Side-chain replacements in an antibody Fv directed at a DUF427 protein

The target was a DUF427 domain-containing protein from Kordiimonadaceae: MTAKNSGPGYKDYPDHSVELIPLPGKVQVTALGKVIAVSSAALRVEESRYPPVIYVPRTDVDFKALVENDHSTYCPFKGEARYWNIRVGNDFLGSAVWGYDTPYDEVAALKDYVAFYADKVDEISVDGIAQ

The starting Fv comprised a heavy chain (HC) and a light chain (LC), each numbered sequentially: VH: EVQLVESGGGLVQPGGSLRLSCAASGFDFDLYDMVWVRQAPGKGLEWVAFISHIQGATYYADTMKGRFTISRDNSKNTLYLQMNSLRAEDTAVYYCTRWDDDGKDSDVWGQGTLVTVSS VL: DIQMTQSPSSLSASVGDRVTITCSASSSITFLYWYQQKPGKSPKPWIYRATNLQSGVPSRFSGSGSGTDFTLTISSLQPEDFATYYCQHRVLPLITFGQGTKVEIK

Predicted starting complex, target first:
Amino acid sequence: MTAKNSGPGYKDYPDHSVELIPLPGKVQVTALGKVIAVSSAALRVEESRYPPVIYVPRTDVDFKALVENDHSTYCPFKGEARYWNIRVGNDFLGSAVWGYDTPYDEVAALKDYVAFYADKVDEISVDGIAQ
Amino acid sequence: EVQLVESGGGLVQPGGSLRLSCAASGFDFDLYDMVWVRQAPGKGLEWVAFISHIQGATYYADTMKGRFTISRDNSKNTLYLQMNSLRAEDTAVYYCTRWDDDGKDSDVWGQGTLVTVSS
Amino acid sequence: DIQMTQSPSSLSASVGDRVTITCSASSSITFLYWYQQKPGKSPKPWIYRATNLQSGVPSRFSGSGSGTDFTLTISSLQPEDFATYYCQHRVLPLITFGQGTKVEIK
């Protein structure tokens, strides 16, 4: 398979790995006292030199609790990340959610997912076990 | 507006310890990876340590040999460098930095804090 | 790890000269940056992604190169350009600086 929109970081580090691994079990994310995501279809993303990160299908996230913002960051292996705030009632968590709307070909599936800042949300659990 | 301000440098004897702090302002600190870079007098720039904004993953230059610990406190917008078992060759100006690979935000460097390791 | 070698280590030049500084990587890279540093000051970002001038950098500066060989060029050296220039490769968390090139007045 030939990637047409390949991450430029792979030129510098051809052995860099980003693996999208189906995560067995039920993922639940709680923020500001509310369950904002529940999924049996999450991914565990294993990337060279970084701890694993759980990504949850966007369809399994309560997007009514998510508020778009203008923040963005860049990864030379995954692409440009965009961010959301979490709002529940009058409470607010700035830039607590990120995702890739147009990821590089190597991680194309990530476009349908988001990830959560573990330090900002109340809990991310898998089958009831805090992560 | 965007600022990084280092503090905690000074004179210390070999074998001693110091903790450097870097106060961040004017940006959402917890969304950025942070880096320490040092420069010995009259010498070039040397990377020291990296801490990720996601889950706090850390990486160190080999020359630190487990003597330095980078950490962050996002509630205080502060980056730290704990330096133990200091040696004369650790004498340098230490810079706190935030970098942006895509050019959307400018790279940010603090003004540096001088650490002198001398008897 | 990728290693960066700058050449020359220092040079002397006159106002108005064309100056070229090279930076060589141990293997092919894309993410190459340049910094300008004056004595007693922190480094200033100068060129990002090999060819893009940071805001406020005079148009007499340019960056070029790809693969393993990169250059910073000053088309007509000015008094304020006497400084040390560093190249940097970074793909976080991995970061490598070149040794620096000192540009001195002749």
């Amino acid at each position: 398979m030939t990637a047409k929109n390949s991450g430029p970081g792979y030129k510098d580090y051809p052995d860099h790995s980003v693996e999208l691994i189906p995560l067995p079990g039920k993922v639940q994310v709680t923020a500001l006292g509310k369950v904002i995501a529940v999924s049996s279809a999450a991914l565990r993303v294993e990337e060279s030199r970084y701890p694993p990160v759980i990504y949850v299908p966007r369809t399994d996230v309560d997007f009514k609790a998510l508020v778009e913002n203008d923040h963005s960051t860049y990864c030379p292996f995954k692409g440009e990340a965009r961010y959301w705030n979490i709002r529940v009632g009058n409470d607010f968590l700035g830039s607590a959610v990120w995702g890739y709307d147009t990821p590089y070909d190597e991680v194309a599936a990530l476009k349908d997912y988001v990830a959560f800042y573990a330090d900002k949300v109340d809990e991310i659990s898998v089958d009831g076990i805090a992560q | 507006e965007v600022q990084l301000v280092e503090s905690g440098g000074g004179l210390v004897q070999p074998g001693g310890s110091l903790r450097l702090s870097c106060a961040a302002s004017g940006f959402d600190f917890d969304l950025y990876d942070m880096v320490w870079v040092r420069q010995a007098p009259g010498k070039g720039l040397e990377w020291v340590a990296f801490i990720s904004h996601i889950q706090g993953a850390t990486y160190y230059a080999d020359t630190m040999k487990g003597r330095f610990t980078i950490s962050r406190d996002n509630s205080k917008n502060t980056l730290y460098l704990q330096m133990n078992s200091l040696r004369a060759e650790d004498t340098a100006v230490y810079y706190c930095t935030r970098w942006d690979d895509d050019g959307k935000d400018s790279d940010v460097w603090g003004q540096g804090t001088l650490v002198t390791v001398s008897s | 790890d990728i290693q960066m070698t700058q050449s020359p280590s220092s040079l002397s030049a006159s106002v108005g000269d064309r100056v070229t500084i090279t930076c060589s990587a141990s293997s092919s890279i894309t993410f190459l940056y340049w910094y300008q540093q004056k004595p007693g000051k922190s480094p200033k970002p100068w060129i990002y992604r090999a060819t893009n001038l940071q805001s406020g950098v005079p148009s007499r500066f340019s960056g070029s190169g790809s693969g393993t060989d990169f250059t910073l060029t000053i088309s007509s050296l000015q008094p304020e350009d006497f400084a040390t220039y560093y190249c940097q490769h970074r793909v976080l968390p991995l970061i490598t600086f070149g040794q620096g090139t000192k540009v001195e007045i002749k």

All structures, and all gains, losses and neutral effects described here, were computational estimates rather than measurements.

The first design combined HC Asp28→Tyr + LC Leu92→Phe. Asp28 had only grazed target Ser95, while the backbone of Leu92 had hydrogen-bonded to target Tyr50. The pair seemed to diminish predicted affinity, and the starting Fv remained the working design. Tyr28 found no lasting contact, and Phe92 lay against Tyr50 without the hydrogen bond. LC His89 and Pro93 also lost their packing against target Asp12 and Tyr50, respectively, suggesting a disturbed CDR-L3, although neither replacement could be blamed alone.

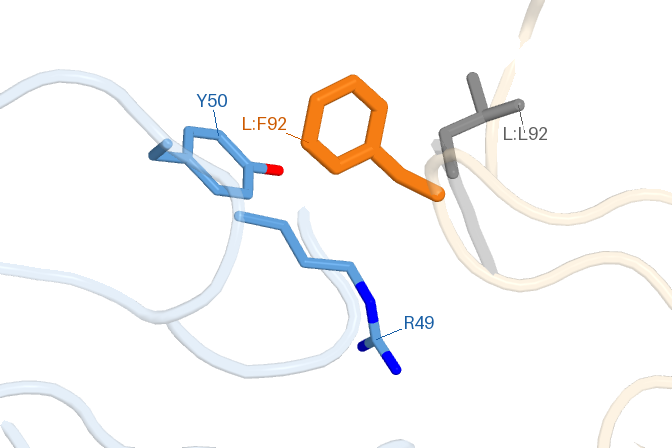
LC Leu92→Phe beside target Arg49 and Tyr50, with the old side chain in gray, the new one in orange and target residues in blue. The close-ups each come from a single predicted structure, whose polar contacts are dashed; the discussion ignores those that don't recur across predictions.

HC Ser52→Tyr + LC Val91→Leu altered a serine that brushed target Tyr50 and a valine seated against target Asp12, Tyr13 and Phe77. With these replacements, computed affinity fell sharply. No reliable complex emerged, so crowding by the two larger side chains was only a possible explanation.

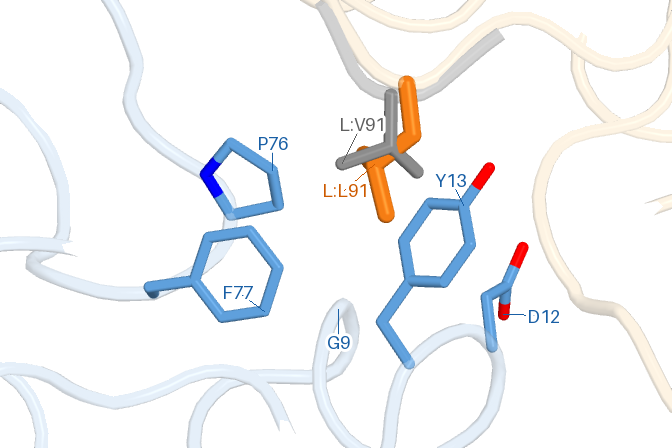
LC Val91→Leu among target Asp12, Tyr13, Pro76 and Phe77.

In HC Asp102→Glu + LC Phe31→Trp, both original residues had rested on target Tyr74. Phe31 had also contacted target Pro8 and Pro76 and hydrogen-bonded through its backbone to target Asp12. The predicted outcome was a large loss of affinity. The Fv could not be placed with confidence, perhaps because the surface around Tyr74 had little room for longer side chains, however similar their chemistry.

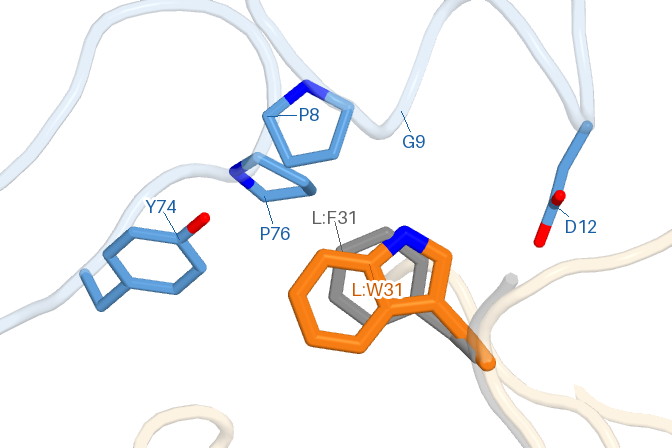
LC Phe31→Trp with target Pro8, Asp12, Tyr74 and Pro76.

HC Asp28→Lys reversed the charge of the CDR-H1 residue that lightly touched target Ser95. Judging from the prediction, it probably impaired binding severely. No dependable binding mode was found, and the marginal original contact did not explain so large an effect.

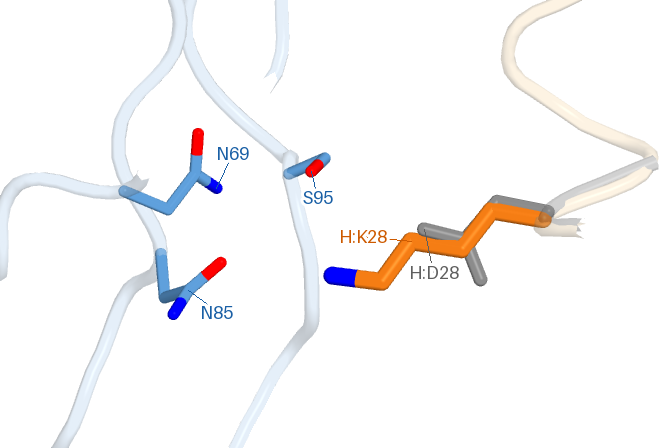
HC Asp28→Lys overlaid on the earlier design's pose, near target Asn69, Asn85 and Ser95.

LC Arg49→Asn shortened and neutralized a CDR-L2 side chain that had just reached target Tyr74. It appeared binding-neutral in the model and was not retained. The asparagine made no persistent contact, consistent with a position that contributed little.

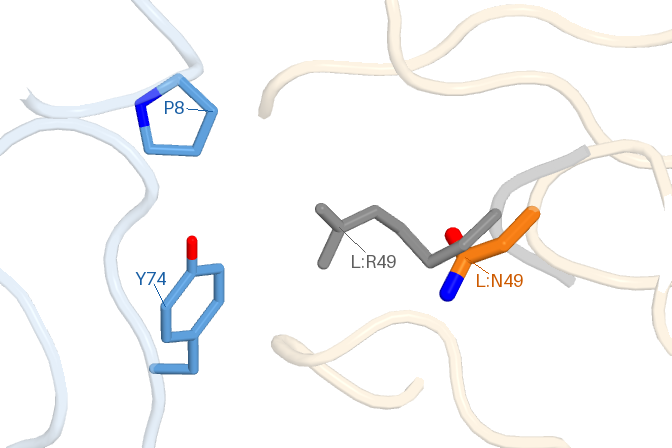
LC Arg49→Asn near target Pro8 and Tyr74.

HC Ser52→Leu + LC Phe31→Thr changed the serine bordering target Tyr50 and the ring lying against target Pro8, Tyr74 and Pro76. The combination seemed to diminish predicted affinity greatly, and it gave no trustworthy complex. Threonine may have been too small to cover the prolines, or leucine too bulky for its site, but the two effects were not separated.

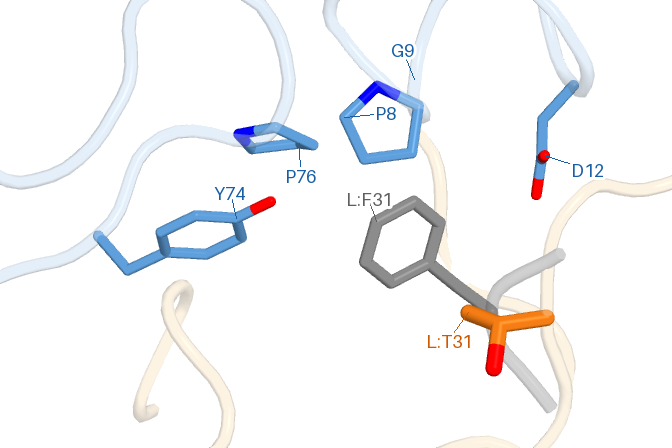
LC Phe31→Thr overlaid on the earlier design's pose, with target Pro8, Asp12, Tyr74 and Pro76.

LC Val91→Leu was then examined alone, at the position contacting target Asp12, Tyr13 and Phe77. Through this replacement, modelled affinity fell. Leucine kept the first two contacts and reached target Gly9 and Pro76, but it lost Phe77, while LC Phe31 lost its contact with target Tyr74. The compact valine apparently fitted better. The steeper fall of the earlier pair implied that HC Ser52→Tyr had added a penalty of its own.

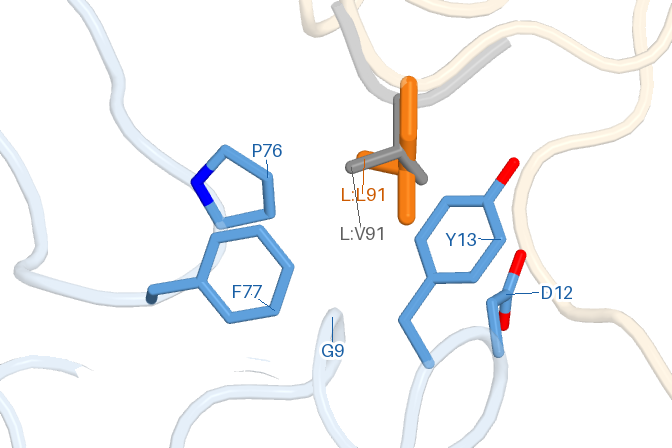
LC Val91→Leu with target Gly9, Asp12, Tyr13, Pro76 and Phe77.

The next design carried HC Tyr59→His + HC Asp101→Phe. Tyr59 had lain against target Arg49 and hydrogen-bonded to its backbone, whereas Asp101 had scarcely reached target Tyr74 and Pro76. The predicted outcome was a gain of affinity, and this became the working design. His59 preserved both interactions, and Phe101 packed against Tyr74 and Pro76, although LC Phe31 no longer touched Tyr74. An aromatic ring plausibly suited this largely nonpolar patch better than a carboxylate, but neither replacement was tested alone.

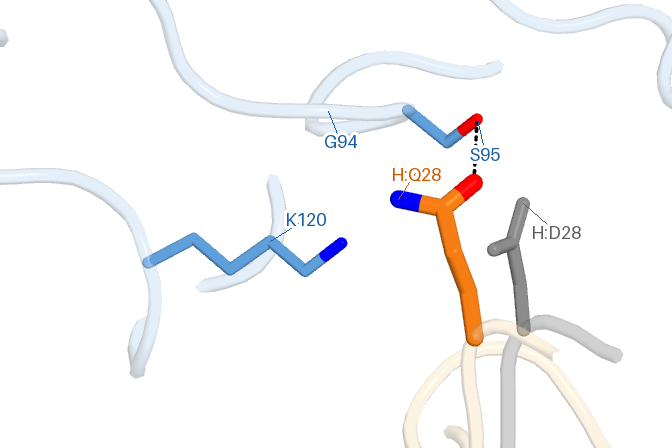
HC Asp28→Gln near target Gly94, Ser95 and Lys120.



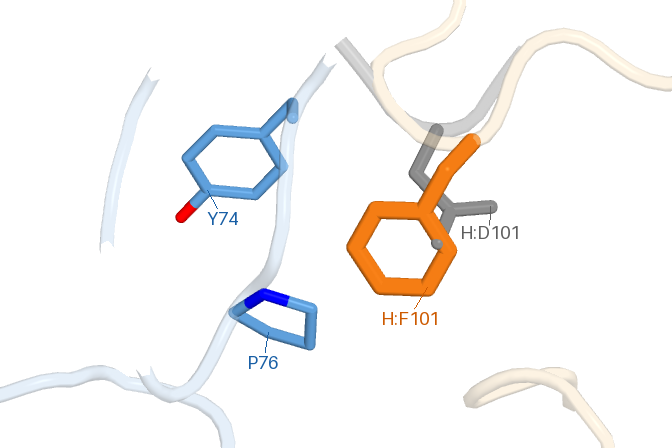
HC Asp101→Phe beside target Tyr74 and Pro76.

HC Ser52→Pro + HC Phe101→Pro replaced the serine at the edge of target Tyr50 and the ring newly placed on target Tyr74 and Pro76. By the computed estimate, this probably impaired binding severely. No convincing complex was obtained. Proline restricts the backbone and lacks an amide hydrogen, so either loop may have been distorted, in addition to the loss of the aromatic ring.

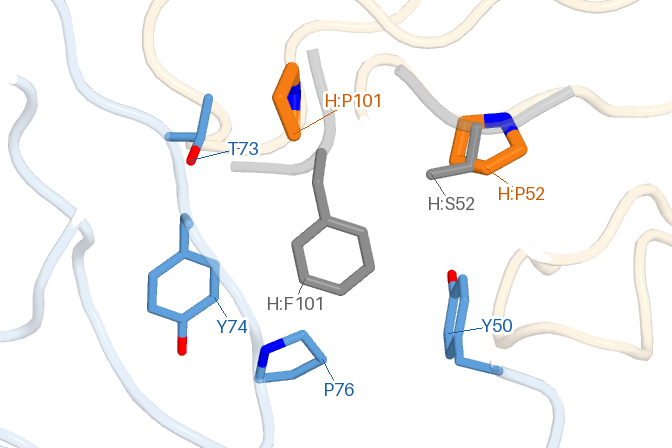
HC Ser52→Pro + HC Phe101→Pro overlaid on the earlier design's pose, with target Tyr50, Thr73, Tyr74 and Pro76.

HC Trp99→Leu reduced a CDR-H3 residue that had no stable contact with the target. It appeared to help predicted binding and was carried into the working design. Leucine likewise made no steady contact, but HC Phe50 regained the packing against target Tyr50 seen in the starting Fv, while HC Asp102 left target Tyr74. The benefit was presumably indirect, with the smaller residue allowing its neighbours to settle differently.

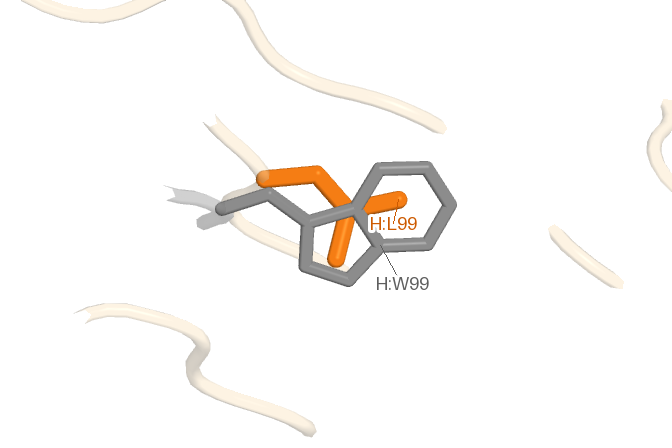
HC Trp99→Leu, with no target residue close enough to be drawn.

HC Asp30→Gly removed a side chain that had formed a salt bridge with target Lys120. It seemed to leave predicted affinity about intact and was not adopted. Glycine only skimmed target Tyr117. The salt bridge therefore appeared dispensable, as is common when water competes for both charges.

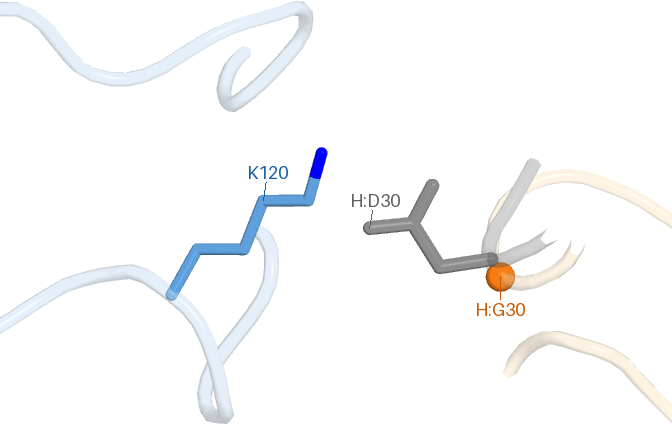
HC Asp30→Gly near target Lys120.

LC Phe31→Asn put a small amide in place of a residue that covered target Pro8 and Pro76 and bonded through its backbone to target Asp12. With this single change, computed affinity fell steeply, and the Fv could no longer be positioned reliably. Together with the designs containing tryptophan and threonine, this suggested that the site needed both the size and the nonpolar face of phenylalanine.

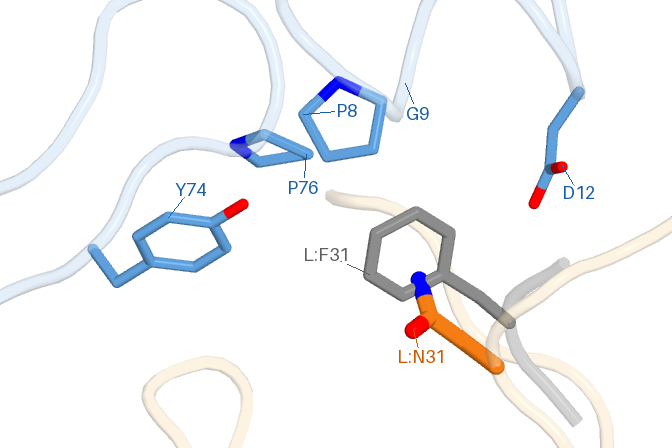
LC Phe31→Asn with target Pro8, Asp12, Tyr74 and Pro76.

HC Gln55→Tyr changed a CDR-H2 residue that had contacted target Pro51 and hydrogen-bonded to the backbone of target Pro52. The predicted outcome was essentially no change in affinity, and glutamine was kept. Tyrosine retained Pro51, added target Val53 and Ala118, and bonded instead to the backbone of target Phe116. One set of interactions had apparently been traded for another of similar worth.

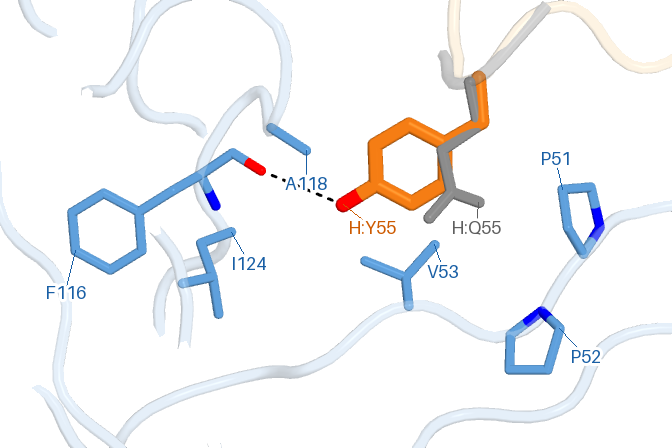
HC Gln55→Tyr among target Pro51, Pro52, Val53, Phe116 and Ala118.

LC Pro93→Val replaced a CDR-L3 proline resting on target Arg49 and Tyr50. According to the model it probably impaired binding, and it was set aside. Valine kept only Arg49. LC Leu92 gained contacts with target Pro76 and Phe77 but lost its backbone hydrogen bond to Tyr50, which also parted from HC Phe50. The proline may have held the loop in a shape suited to that tyrosine.

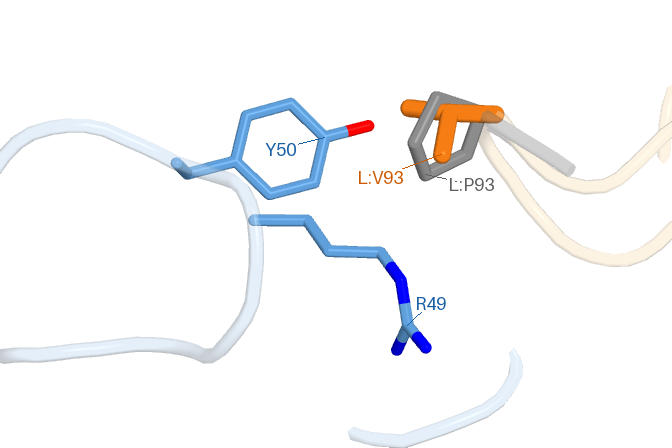
LC Pro93→Val beside target Arg49 and Tyr50.

The best design overall carried HC Tyr59→His + HC Trp99→Leu + HC Asp101→Phe. It had a confidently modelled interface and was predicted to bind far better than the starting Fv. Its sequence was: VH: EVQLVESGGGLVQPGGSLRLSCAASGFDFDLYDMVWVRQAPGKGLEWVAFISHIQGATHYADTMKGRFTISRDNSKNTLYLQMNSLRAEDTAVYYCTRLDFDGKDSDVWGQGTLVTVSS VL: DIQMTQSPSSLSASVGDRVTITCSASSSITFLYWYQQKPGKSPKPWIYRATNLQSGVPSRFSGSGSGTDFTLTISSLQPEDFATYYCQHRVLPLITFGQGTKVEIK

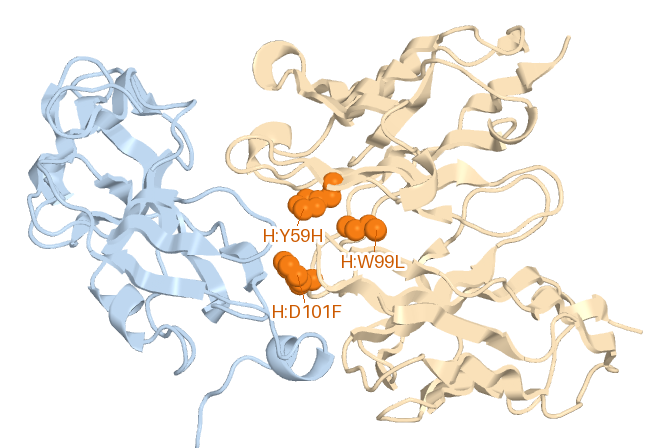
The whole final complex, with the target in pale blue, the binder in pale orange and side chains that differ from the start as orange spheres.

The predictions favored a binder that covered the target's prolines and aromatic rings with closely fitting nonpolar side chains. On the light chain, this meant Phe31 against target Pro8 and Pro76, the compact Val91 against target Tyr13 and Phe77, and Pro93 against target Arg49 and Tyr50, with the Leu92 backbone bonded to Tyr50. On the heavy chain, it meant leucine rather than tryptophan at position 99, and Phe101 over target Tyr74, Cys75 and Pro76 in combination with His59 at target Arg49. HC Leu31, His53 and Ile54 around target Tyr117, and LC Thr30 at target Asp12, also formed part of the interface but were never varied.

The predictions disfavored resizing LC Phe31, enlarging LC Val91 and replacing LC Pro93. Every design that altered HC Ser52 fared far worse, although each carried a second replacement. HC Asp28 was also best retained despite its slight contact: HC Asp28→Gln, made alone on the starting Fv just before HC Tyr59→His + HC Asp101→Phe, gave a large predicted loss and no reliable complex, as lysine had, suggesting a role for the aspartate's charge or its effect on loop shape. LC Arg49, HC Asp30 and HC Gln55 tolerated the replacements tried, without predicted gain.